Researcher: The target is the VWFA domain of mouse Matrilin-2: DLVFVIDGSKSLGEENFETVKHFVTGIIDSLAVSPKAARVGLLQYSTQVRTEFTLRGFSSAKEMKKAVTHMKYMGKGSMTGLALKHMFERSFTQVEGARPPSTQVPRVAIVFTDGRAQDDVSEWASKAKANGITMYAVGVGKAIEEELQEIASEPIDKHLFYAEDFSTMGEISEKL

The starting binder is this minibinder: SEERRRRIRMLRFELAHLKLQLTLLNIFLKAAGDDEELRREIRRRIAERRARKGEVERMLRAEQ

A model of the two together, with the target as the first chain:
Amino acid sequence: DLVFVIDGSKSLGEENFETVKHFVTGIIDSLAVSPKAARVGLLQYSTQVRTEFTLRGFSSAKEMKKAVTHMKYMGKGSMTGLALKHMFERSFTQVEGARPPSTQVPRVAIVFTDGRAQDDVSEWASKAKANGITMYAVGVGKAIEEELQEIASEPIDKHLFYAEDFSTMGEISEKL
Amino acid sequence: SEERRRRIRMLRFELAHLKLQLTLLNIFLKAAGDDEELRREIRRRIAERRARKGEVERMLRAEQ
């Protein structure tokens, strides 16, 4: 079970948001997506949290990519802690399509952010990690590393990623 | 040159992208259990990404 948590804040910027879409669609393409294999859900957050699709919502990479491509940038606040709460309490539930813990299916979250949360991130990041969710953080733009380090699972160097130039990444993703 | 710097940035982005793809694929390979059809498909995807990762790494060395 894989959930993308996408920062849609004003500080991220629309150009960076579009580059994140390409990064996400590339990951979806790489995975064997199906009800039996990888299930994918996606949240965008800003001042509030929006579920763009649930783990049960789509069964094919094509449908997921279409939803990501058409996702509308929120462009407001940066309530990263609220998004992690939603991910932990709602997204990884059987109602939304998460498989039972007894199946031992990995639960992975990938958070895309510029690290400028307006709320407390550490509480919900810690709870998610303590409850078996593997947390990856991807820094976008001029990302603030300290917050990304709070989000990512240990060892941090394995679970933390950066992109240096999001302004040109749209061209690269189209070729991939 | 500006073109060289742009190519390096593009290659670095692709490398990071591939590294994350491979990490996730390996997680799901371990989770596939005894479903041989799924394991074969995941291994195929892994092999493709490993080959491209090696190619990208070679290109980066050539640009530097």

Modeller: The structures and binding effects, however plausible, are predictions rather than measurements.

Researcher: I only have budget for variants that improve binding. Does a binder with isoleucine in place of both Met10 and Leu20, lysine in place of Arg45 and valine in place of Arg49 qualify?

Modeller: It doesn't; predicted binding goes down. Originally, Leu20 rests against the target's Phe23, Ile27 and Phe161, while Arg45 hydrogen-bonds to the target backbone at Asp29, Ser30 and Leu31. The edits may disturb both patches, but no reliable complex emerges. The starting binder remains the template, the best design so far, on which edits are made.

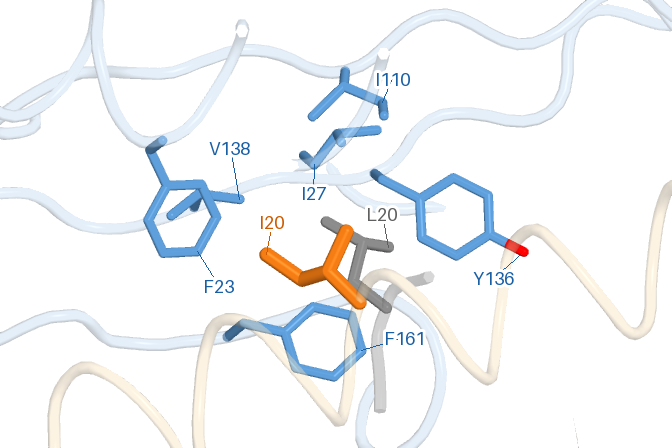
Isoleucine in place of Leu20 near target Phe23, Ile27 and Phe161, with the old side chain gray, the new one orange and target residues blue. Only one of the repeated predictions is pictured each time, with dashes for its possible hydrogen bonds; some don't hold up in repeat predictions, and the text doesn't count them.

Researcher: Does glutamate in place of Leu24 weaken the interaction between the binder and the target?

Modeller: Yes, it is predicted to weaken it severely. Leu24 meets the target's Ile110, and the edited binder cannot be placed with confidence. Burying a charge in that hydrophobic spot is the likely problem.

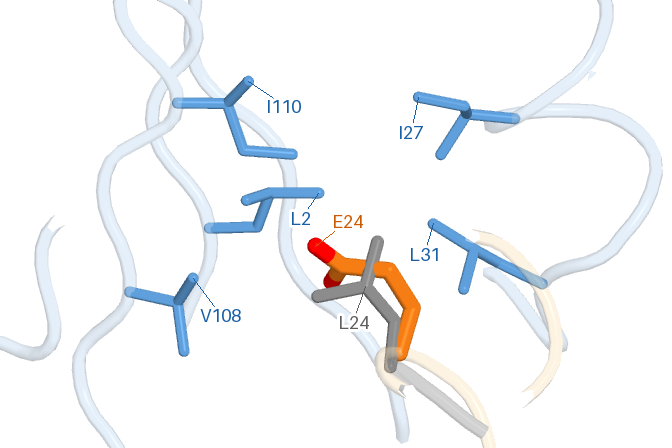
Glutamate in place of Leu24, near target Ile27, Leu31 and Ile110.

Researcher: Should glutamate in place of Ala16 and methionine in place of Leu20 go into the affinity-maturation round?

Modeller: Yes; they seem to boost predicted binding, and both join the template. Ala16 only grazes the target's Phe161 and Tyr162, whereas glutamate lies against the former and hydrogen-bonds to the latter's backbone. Met20 keeps leucine's partners and adds target Ile110 and Tyr136, perhaps because its longer, flexible chain fills the hydrophobic patch better. Either edit could supply the gain.

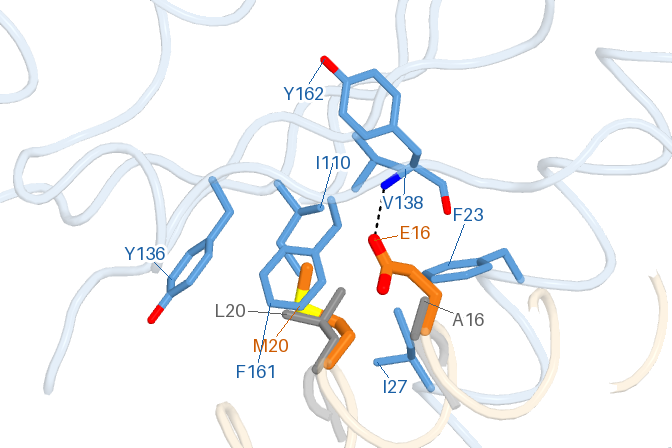
Methionine in place of Leu20 and glutamate in place of Ala16, near target Ile110, Tyr136, Phe161 and Tyr162.

Researcher: What happens to affinity when the binder has methionine in place of His17 and valine in place of Leu25?

Modeller: Predicted affinity falls. Methionine still touches target Phe23, but loses histidine's hydrogen bond to that residue's backbone and its contact with target Gly26. Binder position 25 shifts from the target's Leu31 to Ser30. The two effects can't be separated.

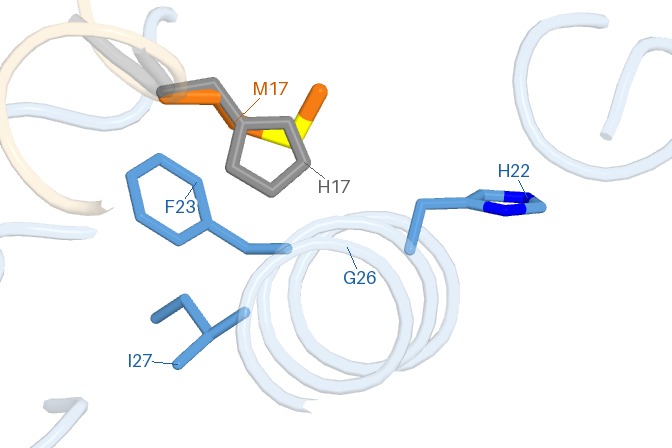
Methionine in place of His17, near target Phe23 and Gly26.

Researcher: Does a binder with tyrosine in place of Glu16, leucine in place of His17, tryptophan in place of Leu25 and phenylalanine in place of Leu38 qualify for my budget?

Modeller: It doesn't; computed binding drops sharply. In the template, Leu25 and Leu38 already touch the target's Leu31 and Ala37, and Glu16 lies against its Phe161. Bulky rings might crowd those sites, but there is no dependable structure to check.

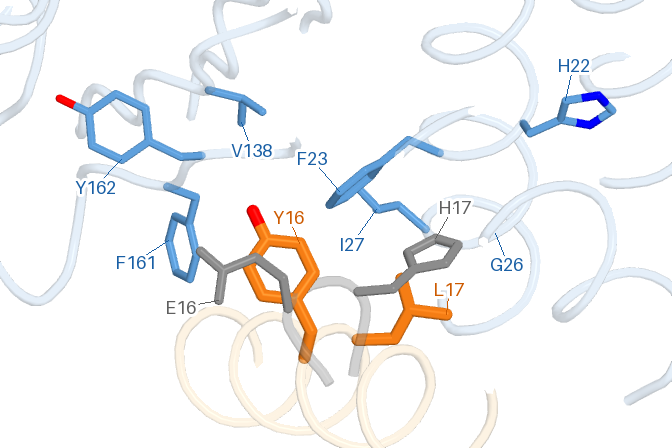
Leucine in place of His17 and tyrosine in place of Glu16, near target Phe23, Gly26 and Phe161.

Researcher: Is the interaction weaker with tyrosine in place of Arg12, glutamate in place of His17, glutamine in place of Leu38 and valine in place of Arg45?

Modeller: Yes, the modelled interaction weakens. Val45 touches target Val33 but cannot reproduce arginine's hydrogen bonds, and Glu17 lacks histidine's bond to target Phe23. Tyr12 gives up contact with target Glu164, while position 38 moves from the target's Ala37 to Ser34. Any of these could contribute.

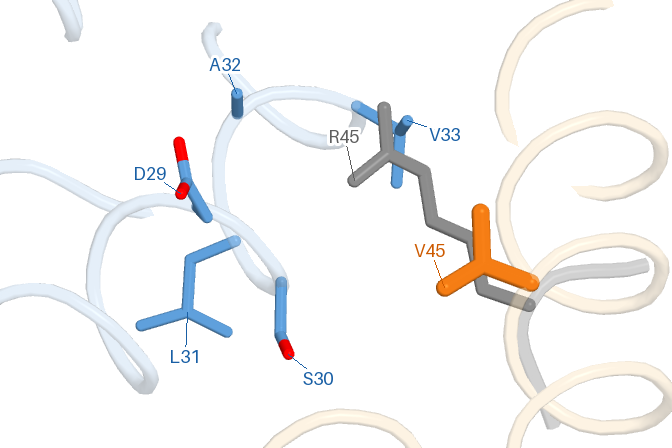
Valine in place of Arg45, near target Asp29, Ser30, Leu31 and Val33.

Researcher: Should asparagine in place of Leu25 and tryptophan in place of Ala31 go into the maturation round?

Modeller: Yes; they are expected to boost binding, and the template takes both. Asn25 trades leucine's contact with target Leu31 for a hydrogen bond to the backbone of target Ser30. Where alanine reaches only the target's Pro106, tryptophan also covers its Ala37 and Val105 and bonds to its Thr103 backbone. These loops seem to suit a broad ring with a hydrogen-bond donor, though the credit belongs to the pair.

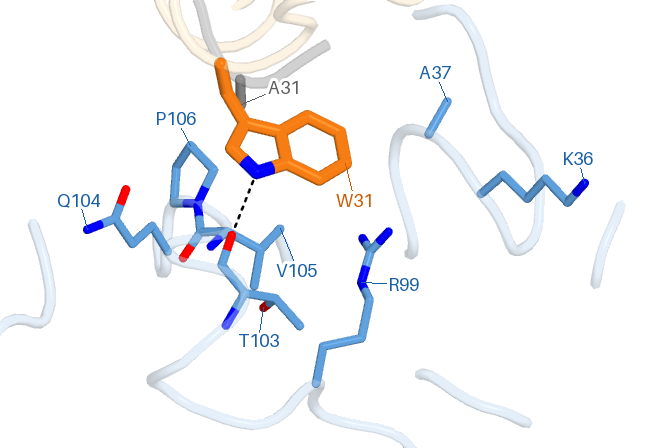
Tryptophan in place of Ala31, near target Ala37, Thr103, Val105 and Pro106.

Researcher: What happens to affinity with just leucine in place of His17?

Modeller: Predicted affinity rises, so Leu17 enters the template. It loses the backbone hydrogen bond but keeps touching the target's Phe23 and Gly26 and now reaches Ile27. Binder Gln21 also gains a bond to the backbone of target Gly26. A good hydrophobic fit apparently outweighs histidine's bond, and the earlier setback involving Leu17 probably reflects its accompanying edits.

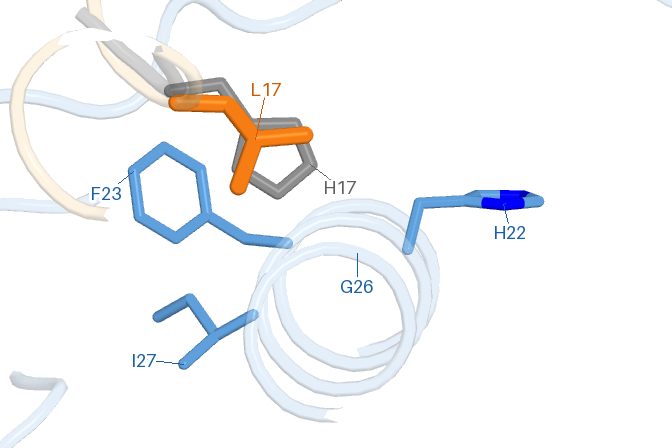
Leucine in place of His17, near target Phe23, Gly26 and Ile27.

Researcher: Is glutamate in place of Arg12, phenylalanine in place of both Leu17 and Arg49, and tryptophan in place of Phe28 a combination worth my budget?

Modeller: It isn't; predicted binding goes far down. The template's Leu17 sits against a target helix, Phe28 against target Ala38, and Arg12 against target Glu164. Crowding by larger rings and repulsion between glutamates are both plausible, but the new binding arrangement is too uncertain to tell.

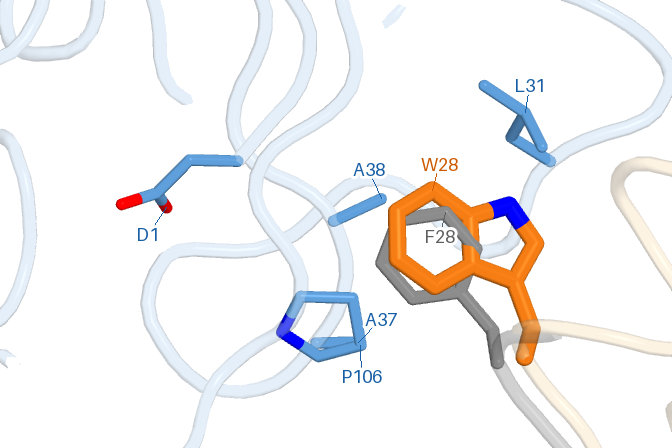
Tryptophan in place of Phe28, near target Asp1, Leu31 and Ala38.

Researcher: Do phenylalanine in place of Gln21 and asparagine in place of Asp35 weaken the interaction?

Modeller: Yes, greatly, in the prediction, which yields no trustworthy complex. Gln21 touches target Ser30 and bonds to the backbone of target Gly26, a bond that a phenyl ring cannot supply. Asp35, in the binder's loop, has no consistent target partner, so position 21 is the likelier cause, though unproven.

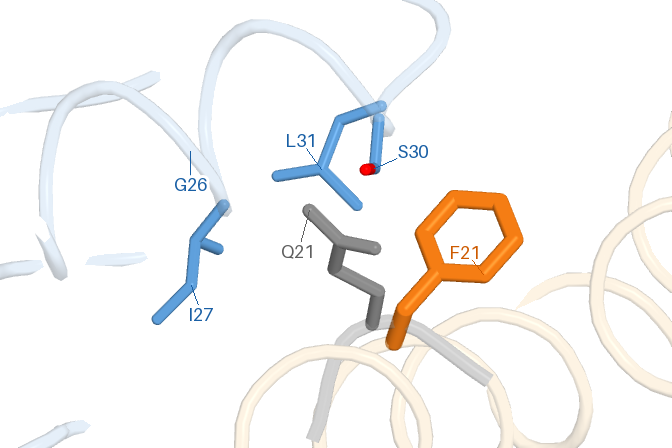
Phenylalanine in place of Gln21, near target Gly26 and Ser30.

Researcher: Should glutamate in place of Phe13 go into the maturation round?

Modeller: No; it badly undermines modelled binding. The phenyl ring nestles among the target's Thr19, His22, Phe23, Glu164 and Phe166, and glutamate retains only Phe23. The site appears to need a broad aromatic surface, and a negative charge near target Glu164 may add to the cost.

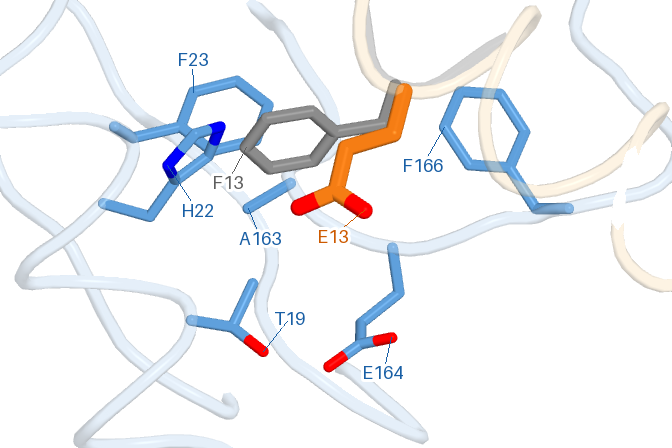
Glutamate in place of Phe13, near target His22, Phe23, Glu164 and Phe166.

Researcher: What happens to affinity with tyrosine in place of both Phe13 and Arg49?

Modeller: Computed affinity falls. Tyr13 adds hydrogen bonds to the target's His22 and Phe23 backbone but loses its Thr19 and Glu164 as partners. Tyr49 touches target Ser30, as arginine does. These contacts don't clearly explain the decline.

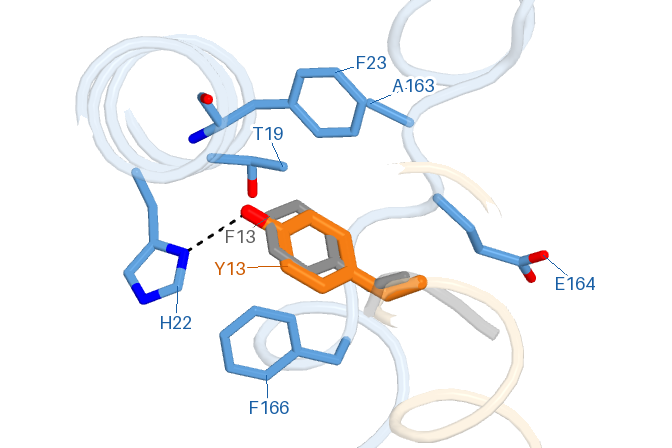
Tyrosine in place of Phe13, near target Thr19, His22 and Phe23.

Researcher: Does a design with threonine in place of Glu16, glutamine in place of Leu17, leucine in place of Asn25 and alanine in place of Trp31 qualify for my budget?

Modeller: It doesn't; expected binding drops steeply. Reverting positions 25 and 31 removes their bonds to target Ser30 and Thr103, and the shorter Thr16 misses target Tyr162. Gln17 gains backbone bonds to the target's His22 and Phe23 while losing Ile27. Those new bonds evidently don't offset the combined losses.

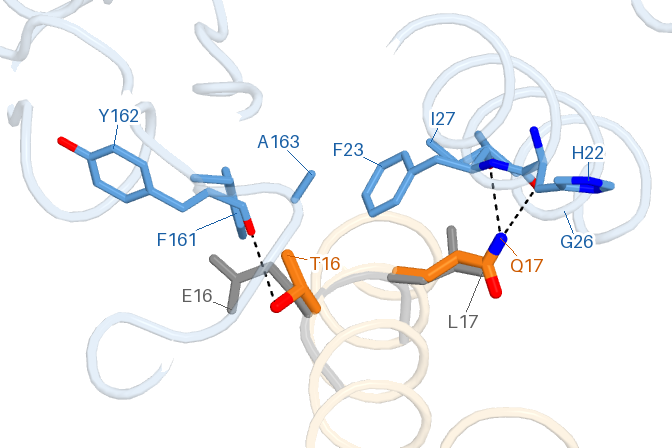
Glutamine in place of Leu17 and threonine in place of Glu16, near target His22, Phe23 and Tyr162.

Researcher: Do tyrosine in place of Phe13 and isoleucine in place of Leu22 weaken the interaction?

Modeller: No, the predicted interaction is essentially unaffected, and the template stays. Binder position 22 makes no lasting target contact with either side chain. Tyr13 again bonds to target His22 and Phe23 while losing Thr19, so gains and losses may cancel.

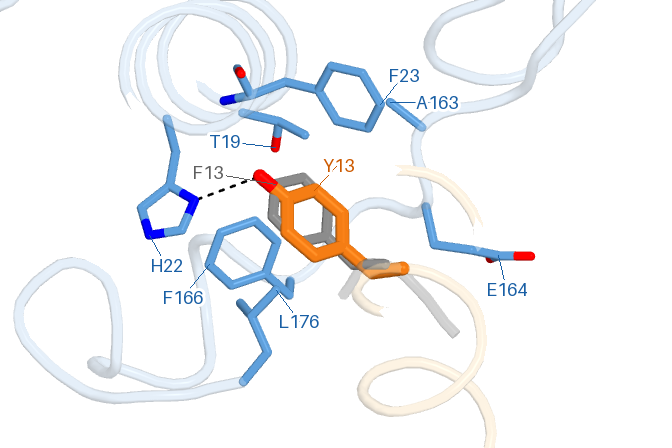
Tyrosine in place of Phe13, near target His22, Phe23 and Glu164.

Researcher: Should lysine in place of Arg6, proline in place of Arg9, glutamate in place of Asn25 and asparagine in place of Phe28 go into the maturation round?

Modeller: No; they are predicted to undermine binding heavily. Glu25 loses the backbone bond to target Ser30; Asn28 picks one up but leaves target Ala38. The binder's Trp31 also loses target Thr103 and Val105. Positions 6 and 9 only skim the target before and after, although proline could distort the binder's first helix.

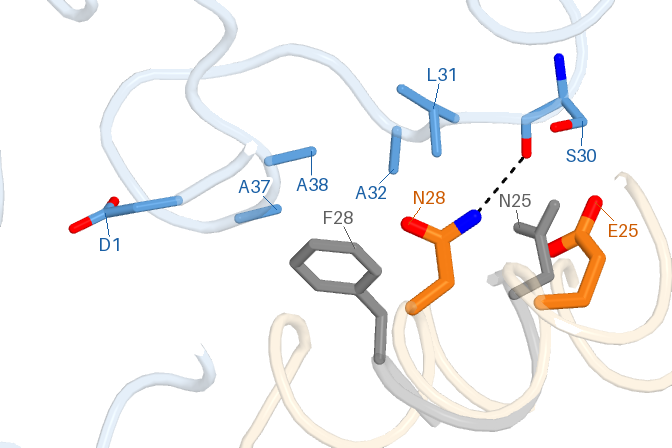
Asparagine in place of Phe28 and glutamate in place of Asn25, near target Ser30, Leu31 and Ala38.

Researcher: What happens to affinity with histidine in place of Arg9 and tyrosine in place of Glu16?

Modeller: Modelled affinity falls a long way. His9 lies against the target's Asp165, Thr168 and Met169, where arginine makes little contact. Tyr16 keeps the backbone bond to target Tyr162 but trades packing against the target's Phe161 and Tyr162 for Ala163. The ring may fit poorly, though the contacts hardly explain so large a loss.

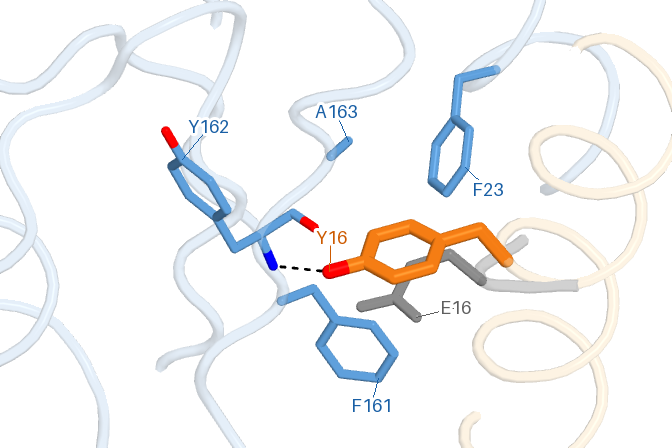
Tyrosine in place of Glu16, near target Phe161, Tyr162 and Ala163.

Researcher: Do lysine in place of Arg12 and phenylalanine in place of Arg45 earn a share of my budget?

Modeller: They don't; predicted binding is far lower. Lys12 preserves the contact with target Glu164. Phe45 lies along the target's Ser30, Leu31 and Ala32 but makes none of arginine's backbone hydrogen bonds. That is the likelier cause, since carbonyls at the end of a helix suit a positively charged donor.

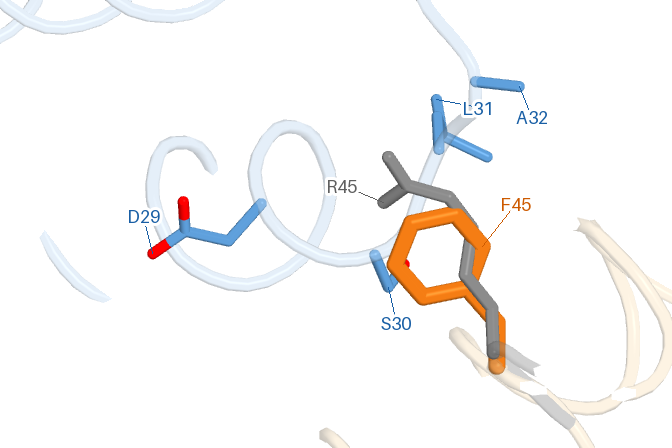
Phenylalanine in place of Arg45, near target Asp29, Ser30 and Leu31.

Researcher: Does tyrosine in place of Phe13 weaken the interaction by itself?

Modeller: No, computed binding is about the same, so the template keeps Phe13. The new bonds to target His22 and Phe23 come with lost contacts, between this ring and target Thr19 and between Leu17 and target Ile27. This apparently even trade points to Tyr49 as the liability in the double-tyrosine design.

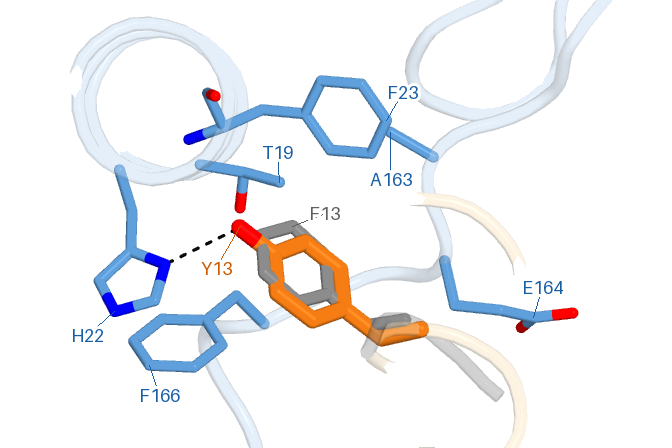
Tyrosine in place of Phe13, near target His22, Phe23 and Phe166.

Researcher: Should glycine in place of Ser1, tyrosine in place of both Phe13 and Phe28, and lysine in place of Glu48 go into the maturation round?

Modeller: Yes; together they seem to boost predicted binding, and all are kept. Tyr28 stays against target Ala38 and adds a hydrogen bond to the backbone of target Asp1. Tyr13 makes the same bonds as when it is neutral alone, and binder positions 1 and 48 have no stable target contact before or after. Tyr28 is thus a plausible source of the gain, but no design isolates it.

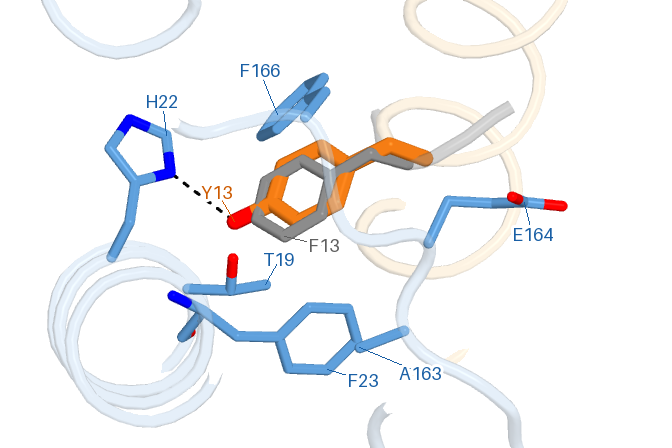
Tyrosine in place of Phe13, near target His22, Phe23, Glu164 and Phe166.

Researcher: Which design is best overall?

Modeller: That one, which is predicted to bind far better than the start. It carries Gly1, Tyr13, Glu16, Leu17, Met20, Asn25, Tyr28, Trp31 and Lys48: GEERRRRIRMLRYELELLKMQLTLNNIYLKWAGDDEELRREIRRRIAKRRARKGEVERMLRAEQ

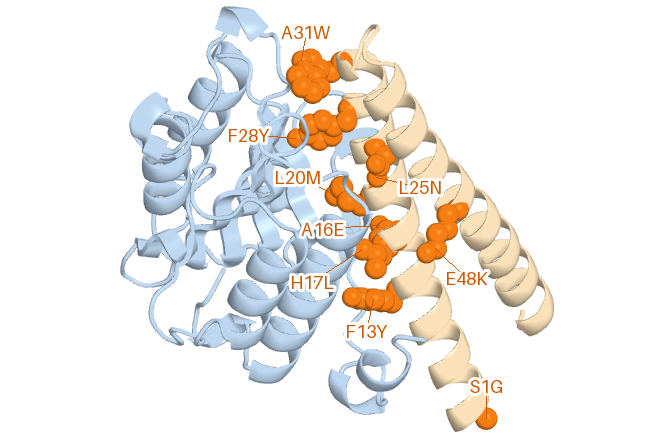
The final complex, with the target pale blue, the binder pale orange and side chains that differ from the start as orange spheres.

Researcher: What does this target want from a binder?

Modeller: The predictions favor a hydrophobic face on the binder's first helix: phenylalanine or tyrosine at 13, leucine at 17, methionine at 20 and leucine at 24, covering the target's Phe23, Ile27, Ile110, Tyr136 and Phe161. Further along, they favor Tyr28 and Trp31, rings that both pack against target loops and donate hydrogen bonds. Around that face, they favor polar side chains that reach the target backbone: Glu16, Gln21, Asn25 and, from the second helix, Arg45. Several of these preferences rest on combined edits.

The clearest thing to avoid is glutamate at binder position 13 or 24. With less certainty about individual edits, the predictions also disfavor aromatic rings at 16, 21 and 49, nonpolar replacements for Arg45, and proline within the first helix.